# Mutating a nanobody against 6-carboxy-5,6,7,8-tetrahydropterin synthase

Target sequence: MYQLAICRDFIAQHYLVGGDWGAENQRHSHHYRVEIQIEHDRLDSHGYLIDIVDLENALSAVIERFKDVTLNDLSEFDGLNPSLEHFARIIHEGLQSRLDFGEQKLIVKLWENERDWAGYRE

Starting nanobody, numbered sequentially along the chain: QVQLVESGGGLVQPGGSLRLSCAASRSLSSFAIVGWYRQAPGKERESVASHLRTGVTYYADSVKGRFTISRDNAKNTVYLQMNSLKPEDTAVYYCTTEELKTFKPSWGQGTQVTVSS

Computed backbone of the complex, before any changes:
């Protein structure tokens, strides 16, 4: 399996609802890191998985939606706590809408600190 | 270079319905996302509904269950069906698109929706 990954950092705010989450119940900022991984067993005729420029541009478009806002105010999070797990899936959906990955596997990993991450894949 | 032309706005009584249309100058298959935003006087522009190329839809909490976004690929037209309208739905509604390859956003000129008793 060939693999390609890119990363981006951004800041967004959120708060959790539907329980006693302590400080998480108040609006606060997180420094997110998102890693996008592409996997496939074949390369194209130029020796690439996917055009990395296209992948970087699509990820930038997704991040622009979410950076510097309160996630709870976005329609993507209607009825959802903006947990790391939900956010990873929503980022994955945003990428799937913007690029055709064909048979290549798209994997999203999302950190809200240096250690803890959640991921989404199909 | 994408032109978006909204129509279907107007004055309506509370509880009424309107259907907004957005005719695009290109095939809807060329967009990663199509959607609707609105801006009420003195407020920031907010997302109302979006329809992803994959078929996934998102709605603002304030309109969920009342509004429906849809698309007609044959007519290159995006719709917003607005039911059970409330005075707080009064705003200018903007059609938006994001191109698939360039990810450039485009905006229509907007159409006024006024809900008053």

All structures and binding outcomes here are computed, and none has been measured.

## I33D + Y58P

Binder I33, in CDR1, grazes target S97 and R98. Binder Y58, in CDR2, packs against target S75 and E76 and hydrogen-bonds to E93. If this candidate is tested, it should come out far behind the starting design, which remains the incumbent. No reliable binding pose emerges. Proline removes an aromatic ring and aspartate adds a charge, but their effects cannot be separated here.

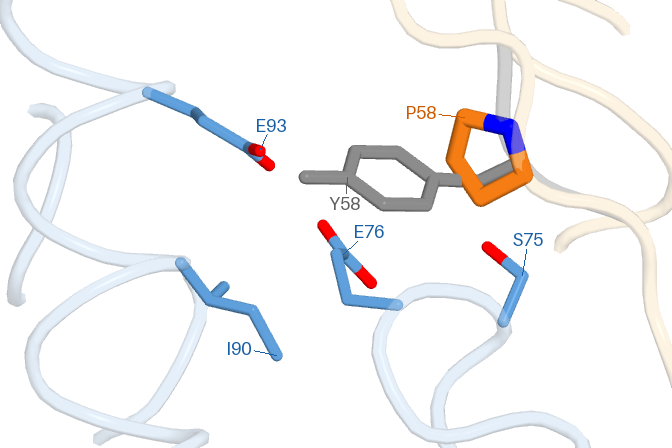
Y58P, overlaid on the earlier pose near target S75, E76, I90 and E93, with the old side chain gray, the new one orange and the target blue. Here and below, any dashes link polar atoms that lie close in one sampled model; the description keeps to bonds found in a majority of the models.

## V56T

Binder V56, in CDR2, packs against target E93. With V56T, the binder likely ranks above the incumbent, and the mutation is kept. Threonine preserves the branched shape and packing while adding a hydrogen bond to E93. Binder T54 also gains a bond and packing there. Together these may outweigh the loss of binder Y58's bond to E93 and binder K64's packing on target D78.

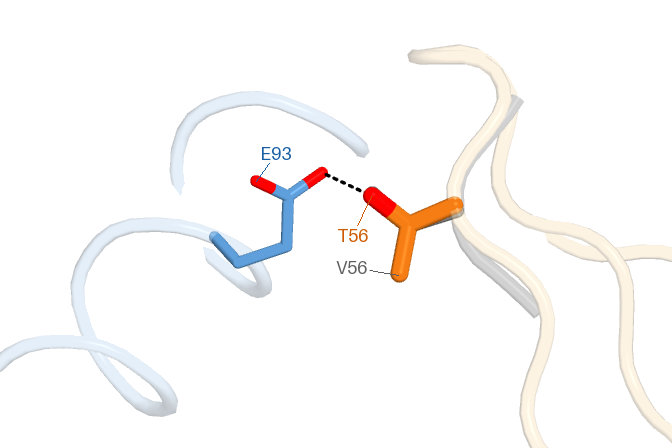
V56T beside target E93.

## T56K

Binder T56 packs against and hydrogen-bonds to target E93. The prediction for T56K is that binding is down, so threonine stays. The model finds no dependable pose. Lysine could pair with glutamate in principle, but a long, flexible chain may fit less well than a compact, branched one.

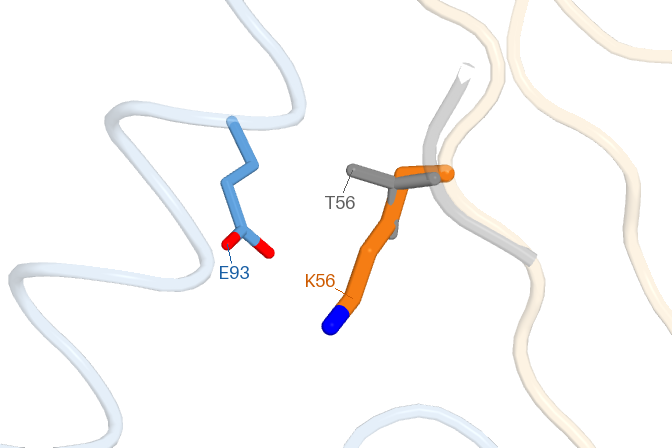
T56K beside target E93.

## S29D + Y58F

Binder S29, in CDR1, has no steady contact, while Y58 packs against target S75 and E76. Computation places this pair far below the incumbent, and the pose is uncertain. Either the lost tyrosine hydroxyl or the added charge could be responsible.

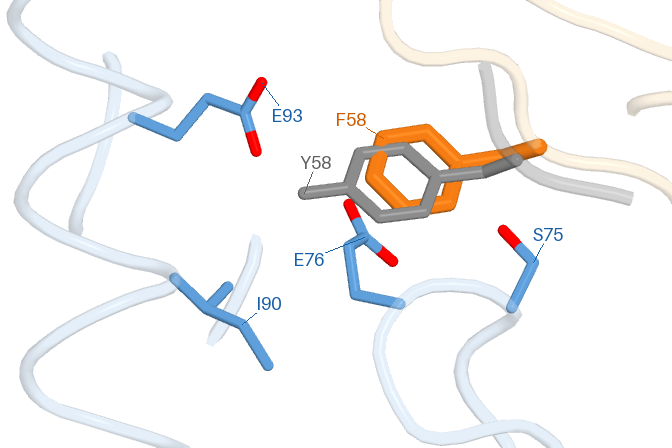
Y58F near target S75, E76, I90 and E93.

## I33D

Binder I33 only brushes target S97 and R98. If I33D is tested alone, it should fall far behind the incumbent. No convincing pose remains. So slight a contact does not explain the loss; isoleucine may instead support the binder's own loop. This mutation could also account for the first candidate's result without help from Y58P.

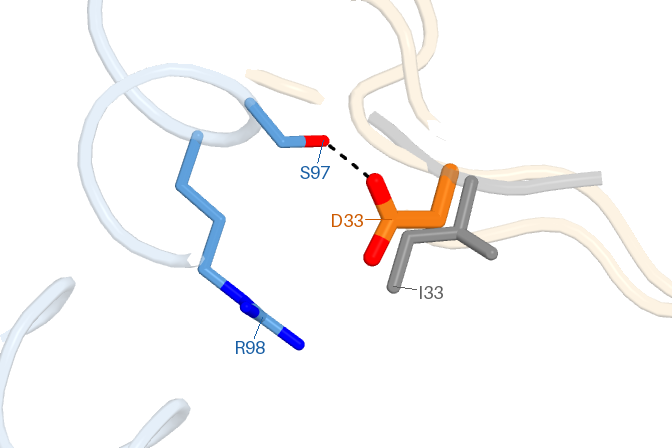
I33D near target S97 and R98.

## A32N

Binder A32, in CDR1, packs against target R98 and hydrogen-bonds through its backbone to S97. With A32N, the binder likely ranks far below the incumbent. Its placement becomes uncertain. Where the backbone approaches the target this closely, there may be little room for a larger side chain.

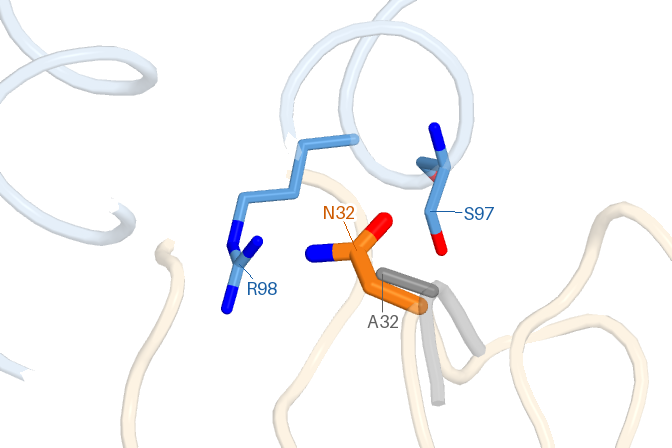
A32N near target S97 and R98.

## I33Q

Binder I33 lies at the edge of contact with target S97 and R98. The call for I33Q is weaker predicted binding, again without a reliable pose. Neutral glutamine costs less than aspartate, but both losses suggest that this position prefers a hydrophobic residue.

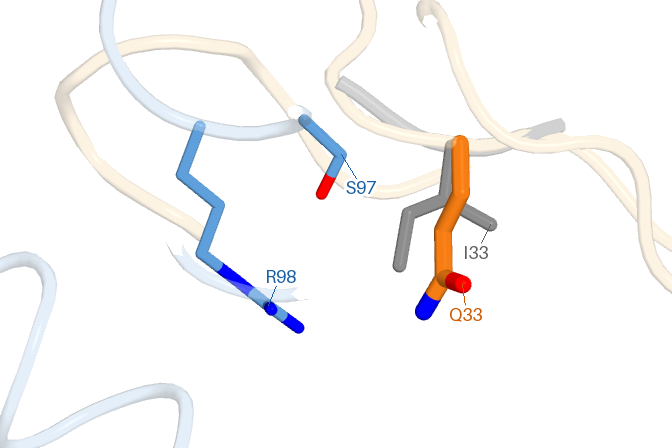
I33Q near target S97 and R98.

## F103Y

Binder F103, in CDR3, packs against target N57, A58, A61 and R98. Modelling places F103Y above the incumbent, and it is carried forward. Tyrosine retains that packing and adds a hydrogen bond to the backbone of R98. The likely advantage is a new polar anchor at no cost to the ring's fit.

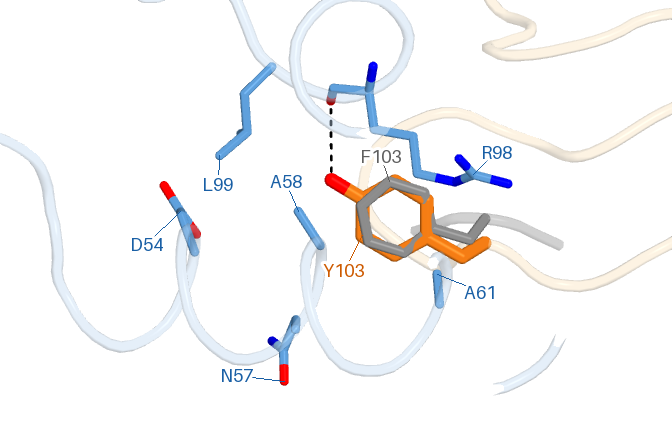
F103Y among target D54, N57, A58, A61, R98 and L99.

## R53L + T56S

Binder R53, in CDR2, hydrogen-bonds to the backbone of target Q96, S97 and L99. It also packs against S97 and bonds to it through its own backbone. Binder T56 packs against and bonds to target E93. If tested, this pair should finish far behind the incumbent. No trustworthy pose is found. Leucine cannot supply arginine's side-chain hydrogen bonds, and serine lacks threonine's methyl group, so either could contribute.

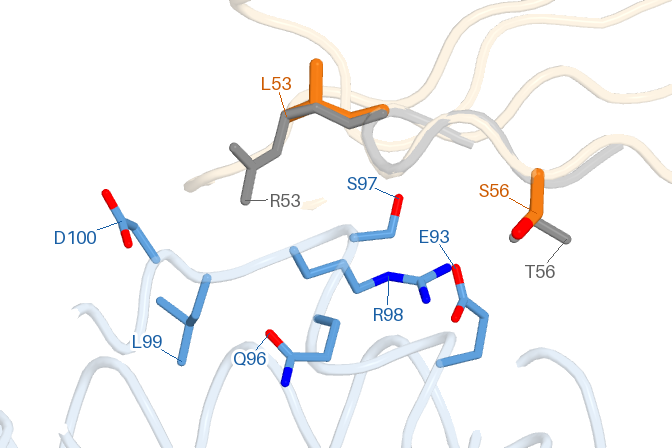
R53L + T56S, overlaid on the earlier pose near target E93, Q96, S97, R98, L99 and D100.

## T54A

Binder T54, in CDR2, hydrogen-bonds to target E93 and packs against E93, Q96 and S97. With T54A, the binder likely ranks well below the incumbent, a large drop that leaves the pose unresolved. Alanine lacks both the hydroxyl and some of the bulk, probably loosening CDR2 against this helix.

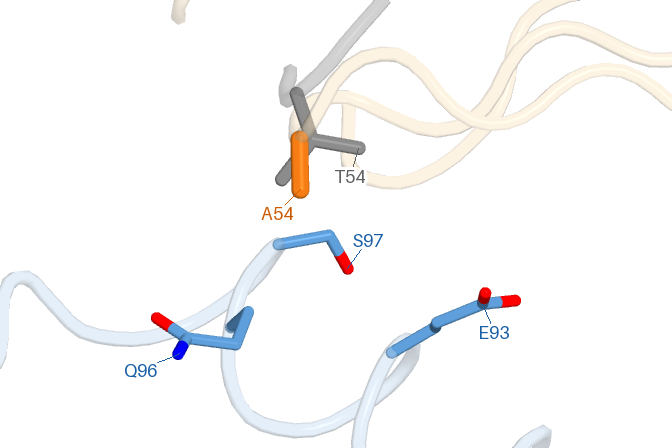
T54A near target E93, Q96 and S97.

## Y103D

Binder Y103 packs against target N57, A58, A61 and R98 and bonds to the R98 backbone. The prediction for Y103D is that binding is sharply down. Aspartate touches only target A61 and E64, bringing like charges together. Other CDR3 residues gain contacts with target R98 and D54, but binder A32 and R53 lose backbone bonds to target S97, and R53 loses its bond to L99. Lost ring packing and charge repulsion probably unsettle the wider interface.

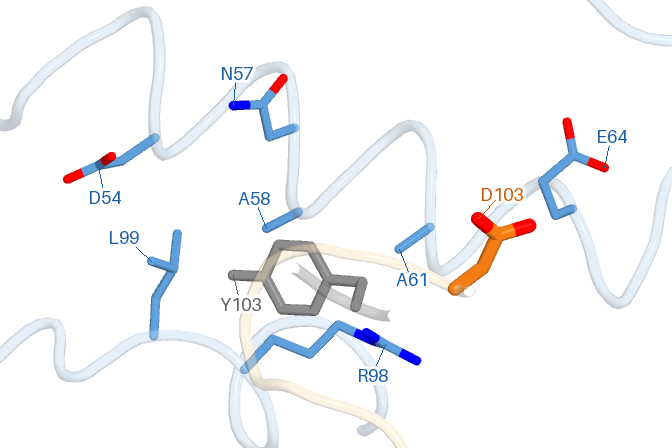
Y103D among target D54, N57, A58, A61, E64, R98 and L99.

## S50L

Binder S50, in CDR2, makes no steady target contact. Computation places S50L above the incumbent, which it replaces. Leucine lightly touches target R65, S75 and E76. In the binder's framework, Y37 regains a hydrogen bond to R65, and S47 bonds to S75, including its backbone. Leucine may fill a gap and help these neighbours settle against the target.

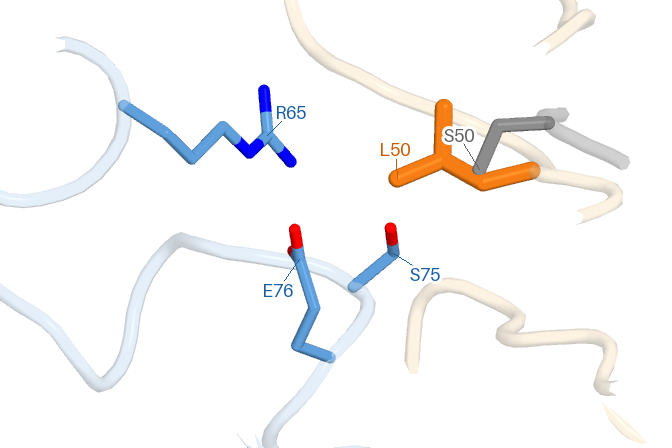
S50L near target R65, S75 and E76.

## Y58V

Binder Y58 packs against target S75 and E76. If Y58V is tested, it should trail the incumbent by a wide margin. The model offers no secure pose. Valine probably lacks the reach to cover this surface. Every replacement tried here accompanies a large predicted loss, though only this one isolates the position.

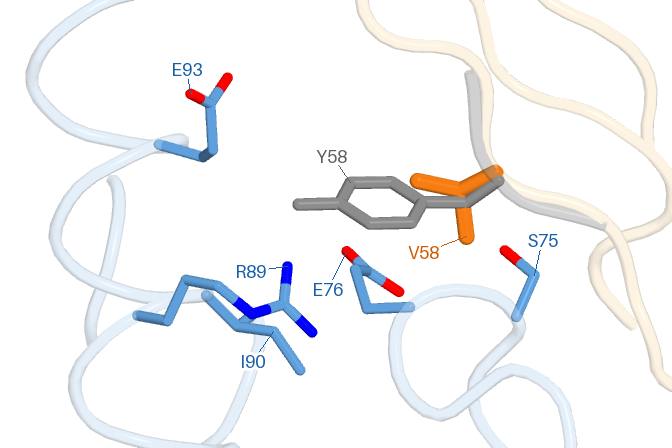
Y58V, overlaid on the earlier pose near target S75, E76, R89, I90 and E93.

## L50F

Binder L50 grazes target R65, S75 and E76. With L50F, the binder likely ranks far below the incumbent. Phenylalanine packs against R65, and the backbone of binder D61 bonds to target D78. However, binder S47 loses its bond to the target S75 backbone, and binder K64 no longer packs against D78. A space that suits leucine may be too tight for a rigid ring.

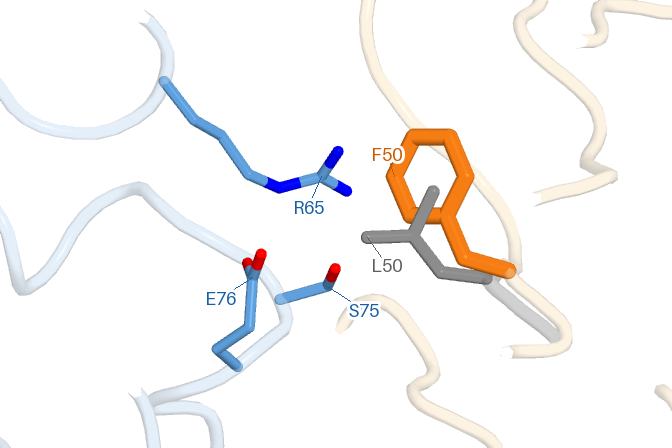
L50F near target R65, S75 and E76.

## L52T

Binder L52, in CDR2, packs against target E93 and S97. The call for L52T is much weaker predicted binding, with no dependable pose. The shorter, more polar threonine probably cannot reproduce leucine's fit against the helix.

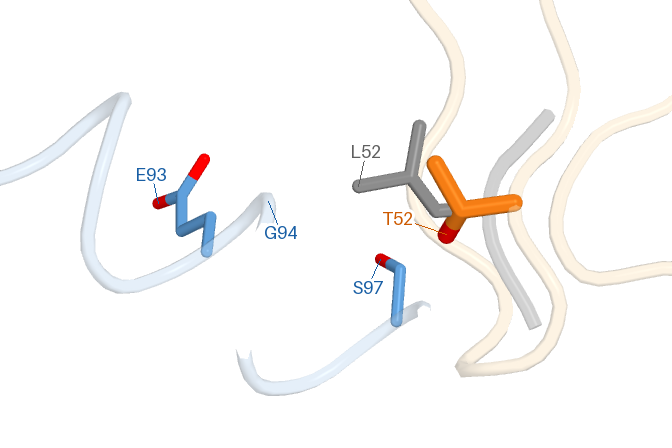
L52T near target E93, G94 and S97.

## P105L

Binder P105, in CDR3, has no steady target contact. Modelling places P105L below the incumbent, so proline stays. Leucine makes no steady contact either, and the interface does not explain the loss.

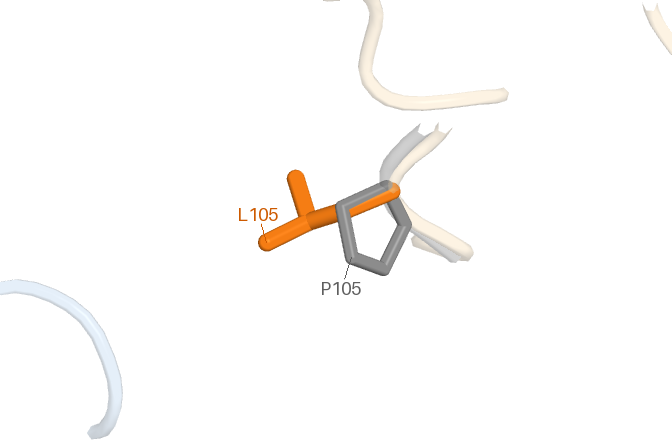
P105L, with no target residue close enough to be drawn.

## T56I + P105D

Binder T56 packs against and hydrogen-bonds to target E93, while P105 makes no lasting contact. If this pair is tested, it should come out ahead of the incumbent, and both mutations are kept. Isoleucine packs against E93 without a hydrogen bond. Binder T54 loses its bond to E93 and its packing on target S97, while binder Y58 regains its bond to E93. D105 has no steady contact. Neither mutation can take the credit alone, but position 56 appears able to do without a hydroxyl.

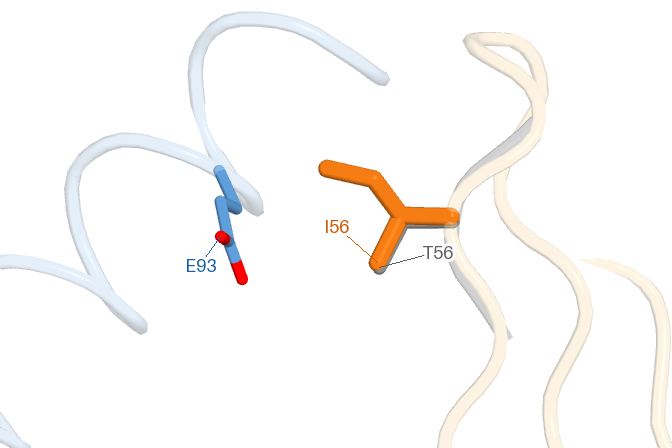
T56I beside target E93.

## What the predictions favor

The best design carries S50L + V56I + F103Y + P105D relative to the start. It is predicted to bind far better, with a confidently modelled interface.

Final sequence: QVQLVESGGGLVQPGGSLRLSCAASRSLSSFAIVGWYRQAPGKERESVALHLRTGITYYADSVKGRFTISRDNAKNTVYLQMNSLKPEDTAVYYCTTEELKTYKDSWGQGTQVTVSS

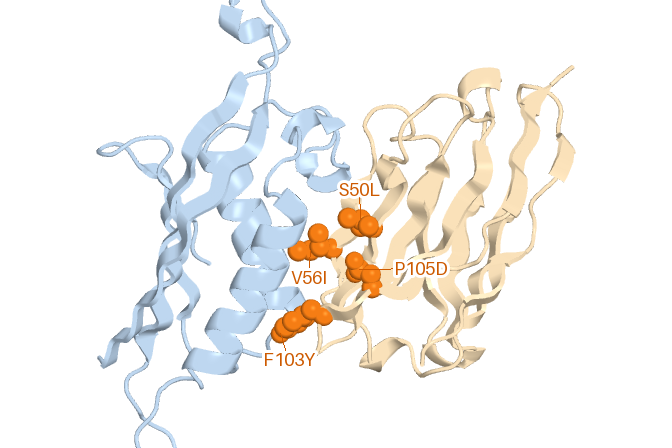
The final complex, with the target pale blue, the binder pale orange and the side chains that differ from the start as orange spheres.

The predictions favor a close fit along the target helix bearing E93, Q96, S97 and R98. On the binder, this means a small A32, a hydrophobic L52, threonine at 54 and a branched residue such as threonine or isoleucine at 56. Binder R53 supplies hydrogen bonds to the target backbone, although it is never mutated alone. Target R98 also takes a salt bridge from binder E98 and packing from binder L100.

Tyrosines suit the flanking surfaces. Binder Y103 covers target N57, A58 and A61 and bonds to the R98 backbone, while binder Y58 spans target S75, E76 and E93. Leucine at binder position 50 packs against target E76, with framework Y37 and S47 bonding around R65 and S75, and binder K64 forming a salt bridge with target D78.

The predictions disfavor polar replacements for binder I33, asparagine at 32, lysine at 56, phenylalanine at 50, leucine at 105 and aspartate at 103, near target E64. They also disfavor shortening binder L52, T54 or Y58. The clearest gains keep the existing packing and add a hydroxyl or modest bulk.